Replacements in a Minibinder for a Bacterial Repressor

The starting design is an 88-residue, two-helix minibinder modelled against a transcriptional repressor from an Oceanospirillaceae bacterium.

Target: MKDAASLKLGRLLQLVRSIESELDIQSLSKAEKVLFTSIIDLFPDPHAAVSLTEILSHPDVESMPQATVYRCLRELQLKKLIRHEGSRGSGIYKLA

Starting design: SEMVRILKAAQRQLRKLPLTAVALKRRAALKVAEGEEEGTEEGAKFAREQRKEGRRLERIEKRIKNLQKEVKEFLEEVEEADAAAANN

In silico complex, binder last:
């Protein structure tokens, strides 16, 4: 009985990891993956927007050099994973 | 309990995966449009590959939905068992 519950937990966790692997974006650098994952973490739903300030304040992004963050933001936009919203310089981003 | 903590962490992770899938689906749809607009055999082939990617992502979304349901149901079972044990 205890073993059955532990086996079910292990199976469910492995399915989560399998799905994560299937959604991995191999064209992204390590830094780009960290940034994208952090941006995803900030969205409450697919229609939301996040500010550059929110992105820069995310714990996993705070330690990144800002030049790296800006380069990775541009790459994520070029790769059509996020888009800049509104006027130039607004600092607002959405999912593509 | 430890199992409840782990299952709740899995629920949090599973809330994020649909958003990643949505982003990738939108990207695939944009790439389909780009390939078709090119008007070449190479563009048409590229568009077909991106439609296939879109279908793969839809299947993954269904798997996420099913897994979310399984995790929720199992978490409820574990929470009921913990509550029963606490009353004894």

Both binder helices lie along the target's helix from Ala5 to Leu23, and the first continues past target Ile40 and Pro46 to Lys80 and Ala96. All structures and binding changes here are computed, not measured in a laboratory. Each mutant is compared with the template, the best design so far, and replacements are always in the binder.

1. Problem: What do A21V and E70V do? Solution: Predicted binding is about the same, and the template stays. Val21 packs on target Leu23, while binder Thr20 loses that contact. Val70 still touches target Leu12 but cannot keep the glutamate's salt bridge to target Arg11, which suggests that the bridge is dispensable.

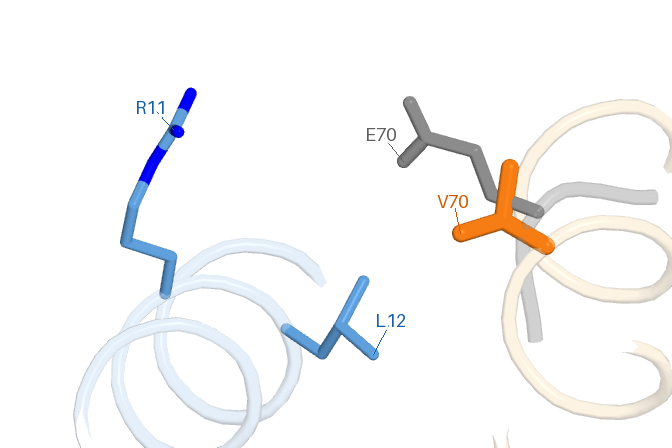
E70V beside target Arg11 and Leu12, with the old side chain gray, the new one orange and target residues blue. Throughout, dashed lines are the polar contacts of just the one model drawn; only those that persist from model to model count as bonds in the text.

2. Problem: How does a mutant with R26I and E34Q fare? Solution: It is strongly disfavored by the calculation. Ile26 rests on target Pro46 but lacks the arginine's hydrogen bond to that backbone, and neutral Gln34 gives up the salt bridge to target Lys80. Either loss could be responsible.

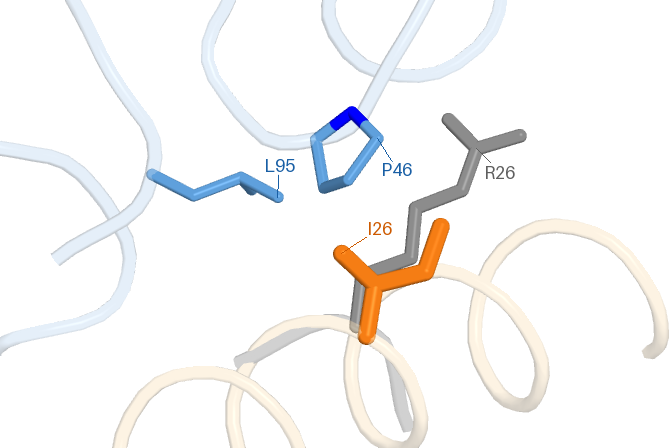
R26I near target Pro46 and Leu95, with the old binder laid onto the new pose.

3. Problem: What follows from L19F, A23Y and R56Y? Solution: Predicted binding is much weaker. Binder Leu19 sat against target Ile40, Phe43, Asp45 and Pro46, whereas Phe19 only grazes Ile40. Tyr23 reaches target Leu95 and Tyr56 keeps a hydrogen bond to target Glu22, so the lost packing at 19 is a likely cause.

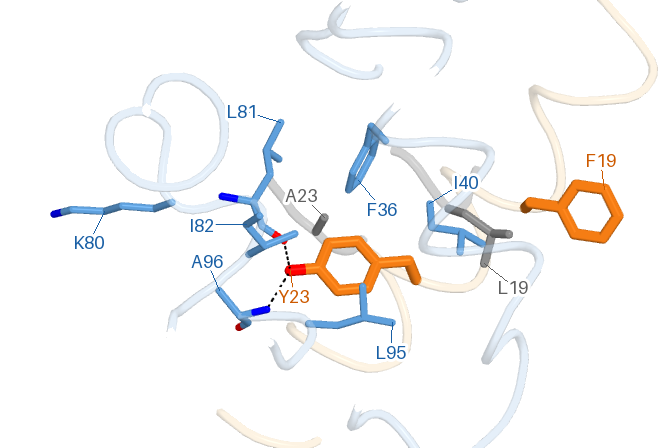
L19F and A23Y among target Phe36, Ile40, Leu81 and Leu95.

4. Problem: How do T20K and R27Q compare with the template? Solution: The mutant is superior by the score and becomes the template. Thr20 touched only target Leu23; the longer Lys20 also lies on target Ile25 and Phe36 and hydrogen-bonds to the Leu23 backbone. Lysine's greasy stem and polar tip plausibly suit this patch. Gln27 keeps the arginine's bond to the target Lys79 backbone, though binder Arg26 loses its bond to target Pro46.

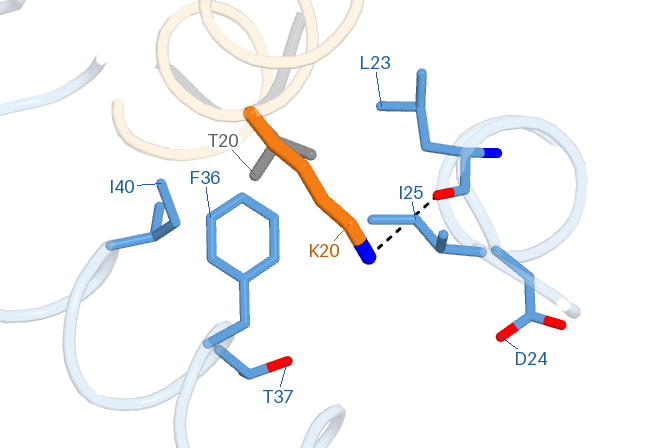
T20K with target Leu23, Ile25 and Phe36.

5. Problem: What is the effect of L19W and E77F? Solution: The calculation strongly disfavors them. Trp19 keeps the leucine's partners and adds target Pro44 and Leu95, while position 77 goes from brushing target Lys8 to no steady contact. The contacts do not explain the drop, although a large ring may fit poorly at 19.

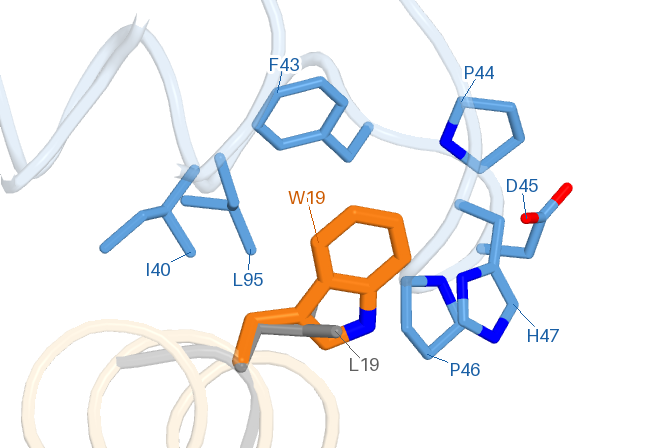
L19W with target Ile40, Phe43, Pro46 and Leu95.

6. Problem: What happens with I6Y, K16Y and I60V? Solution: The mutant is far inferior by the score. Tyr6 loses target Leu13, and Val60 adds target Glu22. Position 16 leaves target Asp41 for Ile25, Phe36, Thr37 and Ile40, and binder Leu19 loses target Phe43 and Asp45. The new ring at 16 may disturb that neighboring packing.

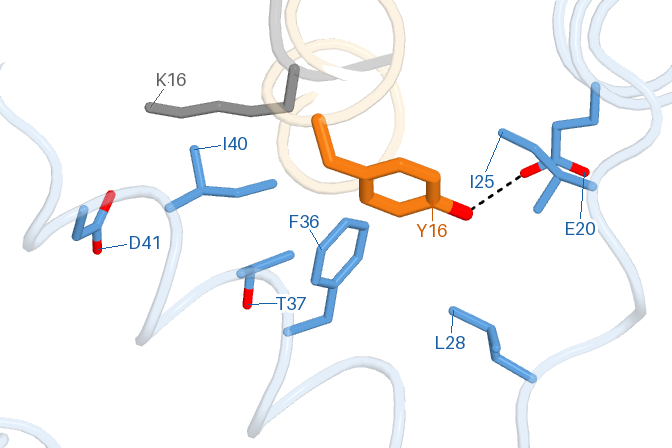
K16Y with target Ile25, Phe36, Thr37, Ile40 and Asp41.

7. Problem: What do A23W and R26S bring? Solution: Much weaker predicted binding. Trp23 presses on target Phe36, Ile40, Leu81 and Leu95, where alanine made only glancing contact, and Ser26 lets go of target Ala96. Binder Gln27 also loses target Lys79 and Leu81, so the indole may be wedging the helix away.

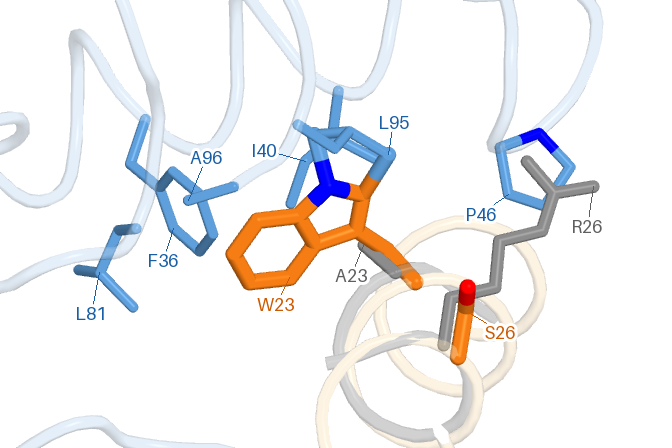
A23W and R26S near target Phe36, Leu81, Leu95 and Ala96, with the old binder laid onto the new pose.

8. Problem: What comes of I6L, L14I and E70D? Solution: The score hardly moves, and the template is kept. Leu6 holds target Leu9 but not Leu13, Ile14 stays on target Val16, and the shorter Asp70 loses the bridge to target Arg11. A new salt bridge from binder Arg15 to target Asp41 may offset these losses.

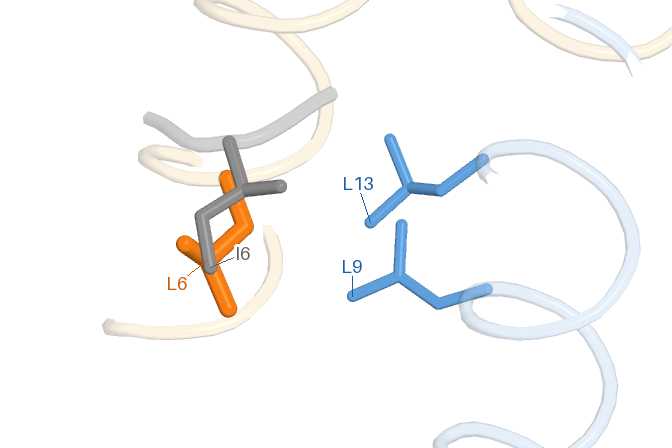
I6L beside target Leu9 and Leu13.

9. Problem: How does the calculation treat I6T, Q13R and R26N? Solution: It favors them, making this mutant the template. Arg13 turns a hydrogen bond with target Glu20 into a salt bridge and packs on target Val16. Asn26 adds a hydrogen bond to the backbone of target Ala96, and Thr6 keeps the isoleucine's contacts. Either polar gain could account for the result.

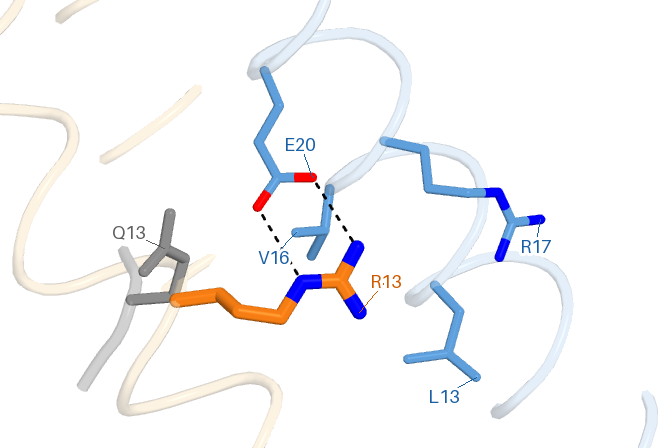
Q13R with target Val16 and Glu20.

10. Problem: Where do K20W, A21Y and F74E lead? Solution: Predicted binding is weaker. Trp20 retains the lysine's contacts and adds target Thr37, while Tyr21 finds no steady partner. Glu74 forms a salt bridge with target Lys8 but abandons the phenylalanine's packing on target Ala5 and Leu9, probably a poor trade on this largely nonpolar surface.

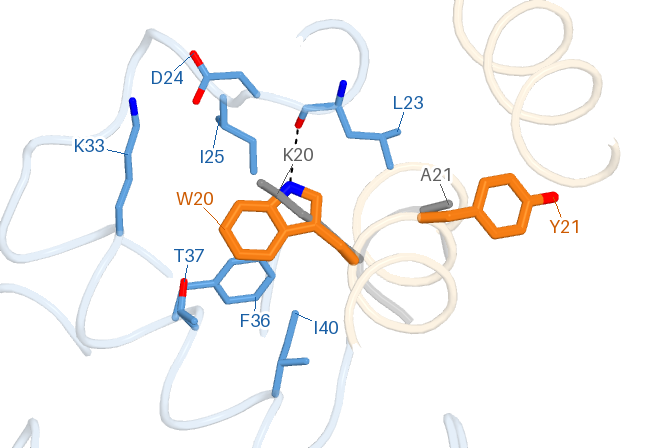
K20W and A21Y near target Leu23, Ile25, Phe36 and Thr37.

11. Problem: What changes with E70I and V71W? Solution: The mutant scores level with the template and is not adopted. Both positions still touch target Leu12, and Trp71 extends to target Leu13 and Val16. Binder Thr6 and Leu14 lose those same two partners, so the ring seems merely to take over existing contacts.

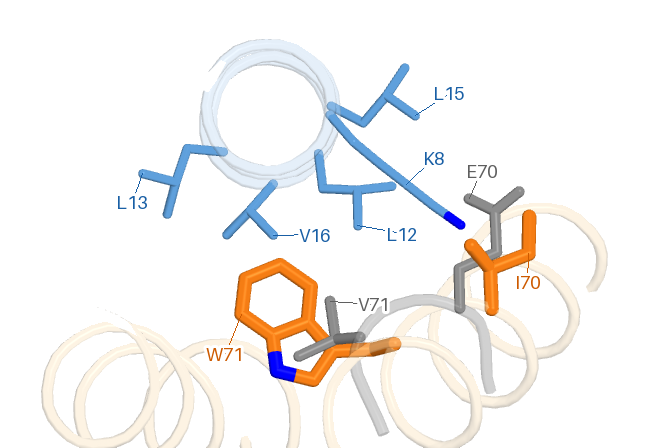
V71W and E70I with target Leu12, Leu13 and Val16.

12. Problem: What results from L17R and L24I? Solution: The calculation heavily disfavors the mutant and cannot place it reliably on the target. Binder Leu17 had packed on target Ile19, Glu20 and Leu23, and binder Leu24 on target Leu23 and Ile25. Burying a charge at 17 is a plausible cause, but there are no trustworthy new contacts to check.

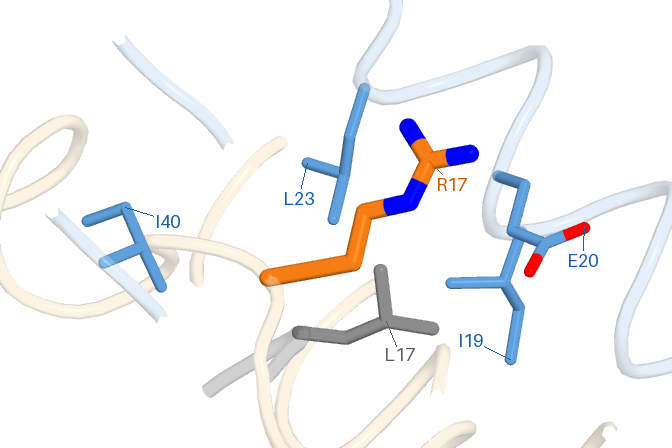
L17R near target Ile19, Glu20 and Leu23, with the mutant laid onto the template's pose.

13. Problem: How do L19I and Q27G perform? Solution: Predicted binding is stronger, and the mutant takes over as template. Ile19 keeps the leucine's partners, while Gly27 gives up the bond to target Lys79 and the packing on target Leu81. Binder Ala23, Leu30 and Lys31 now meet target Leu95, Ala96 and Lys80, respectively. Removing the side chain at 27 may let the helix settle closer.

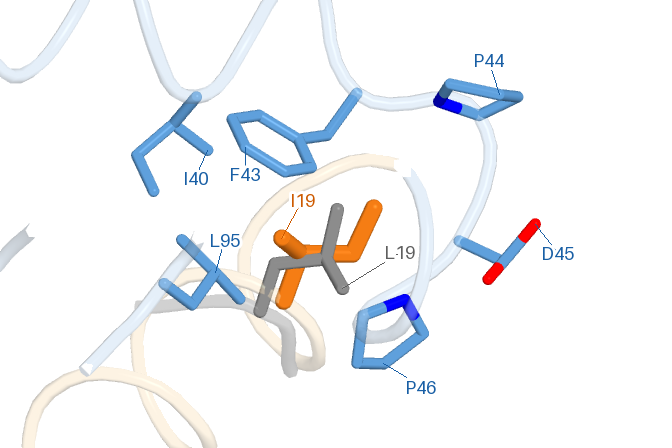
L19I with target Ile40, Phe43, Asp45 and Pro46.

14. Problem: What about R13L, L14Y and R63H? Solution: By the score, this mutant is greatly inferior. The arginines' salt bridges to target Glu20 and Glu22 vanish, and the binder shifts. Leu13 lands on target Lys33, Val34 and Thr37, Tyr14 leaves target Val16 for Glu20 and Ile25, and His63 remains on target Ile19. The bridges may help hold the pose.

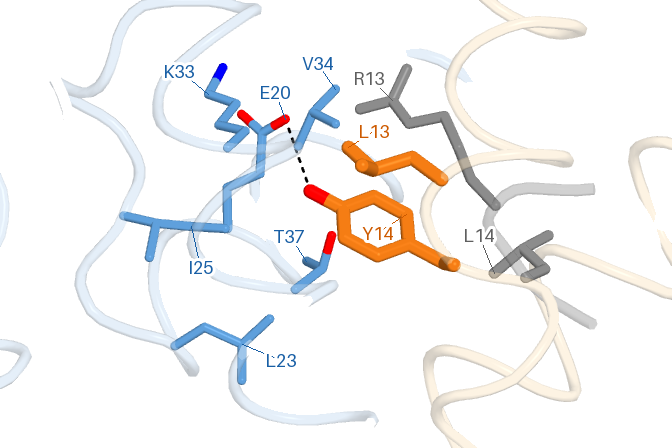
R13L and L14Y with target Glu20, Ile25, Lys33, Val34 and Thr37, with the old binder laid onto the new pose.

15. Problem: How do K20I, A21L and F74L affect the design? Solution: They weaken predicted binding. Leu74 keeps the phenylalanine's partners, and Leu21 packs on target Leu23. Ile20 moves from that residue toward target Ile40 and cannot make the lysine's hydrogen bond, while binder Ile19 loses target Asp45 and Pro46. Either loss may contribute.

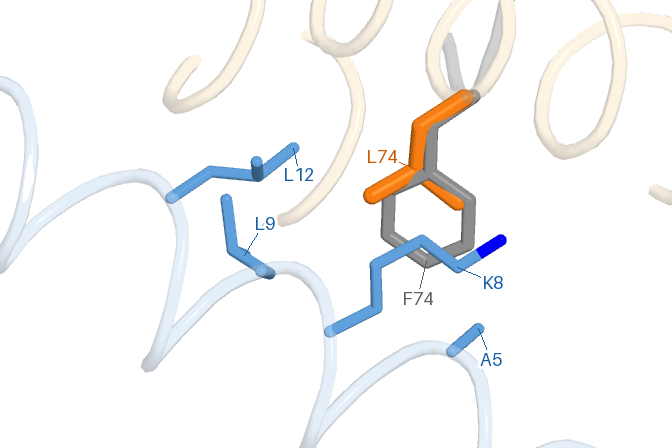
F74L with target Ala5, Lys8, Leu9 and Leu12.

16. Problem: What is predicted for G27E and E34K? Solution: Binding is expected to be far weaker. Glu27 finds no steady partner where glycine skimmed target Lys80, and Lys34 swaps a salt bridge to that lysine for a like charge. Binder Ile19 also loses target Phe43 and Asp45. Repulsion at 34 is a reasonable suspect.

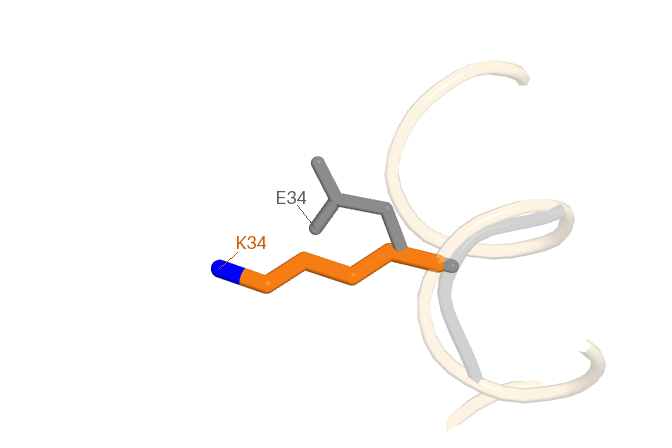
E34K, with the old binder laid onto the new pose and no target residue close enough to draw.

The best design overall is mutant 13, which carries I6T, Q13R, L19I, T20K, R26N and Q27G. It is far superior to the start by the score, and its interface is predicted with confidence.

Final design: SEMVRTLKAAQRRLRKLPIKAVALKNGAALKVAEGEEEGTEEGAKFAREQRKEGRRLERIEKRIKNLQKEVKEFLEEVEEADAAAANN

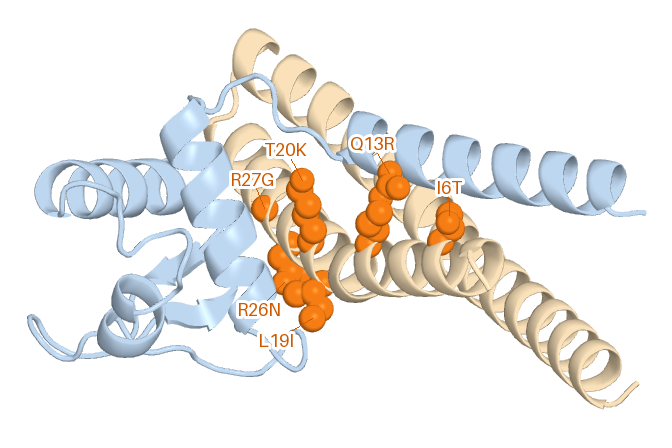
The whole final complex, with the target pale blue, the binder pale orange and side chains that differ from the start as orange spheres.

What does this target want? Replacements came in groups, so each preference is an inference. The predictions favor nonpolar binder residues along the target's helix, including Leu17 and Leu24 around target Leu23 and Phe74 over target Leu9 and Leu12. They favor an aliphatic residue such as Ile19 against target Ile40, Phe43 and Pro46, with small Ala23 and Gly27 further along.

Among polar binder residues, they favor Lys20 reaching the target Leu23 backbone, Asn26 beside target Ala96, Arg13 and Arg63 opposite target Glu20 and Glu22, and Glu34 opposite target Lys80. Binder position 70 appears tolerant. The predictions argue against aromatic rings at binder positions 16, 19 and 23, a charge at 17, and losing the acid at 34.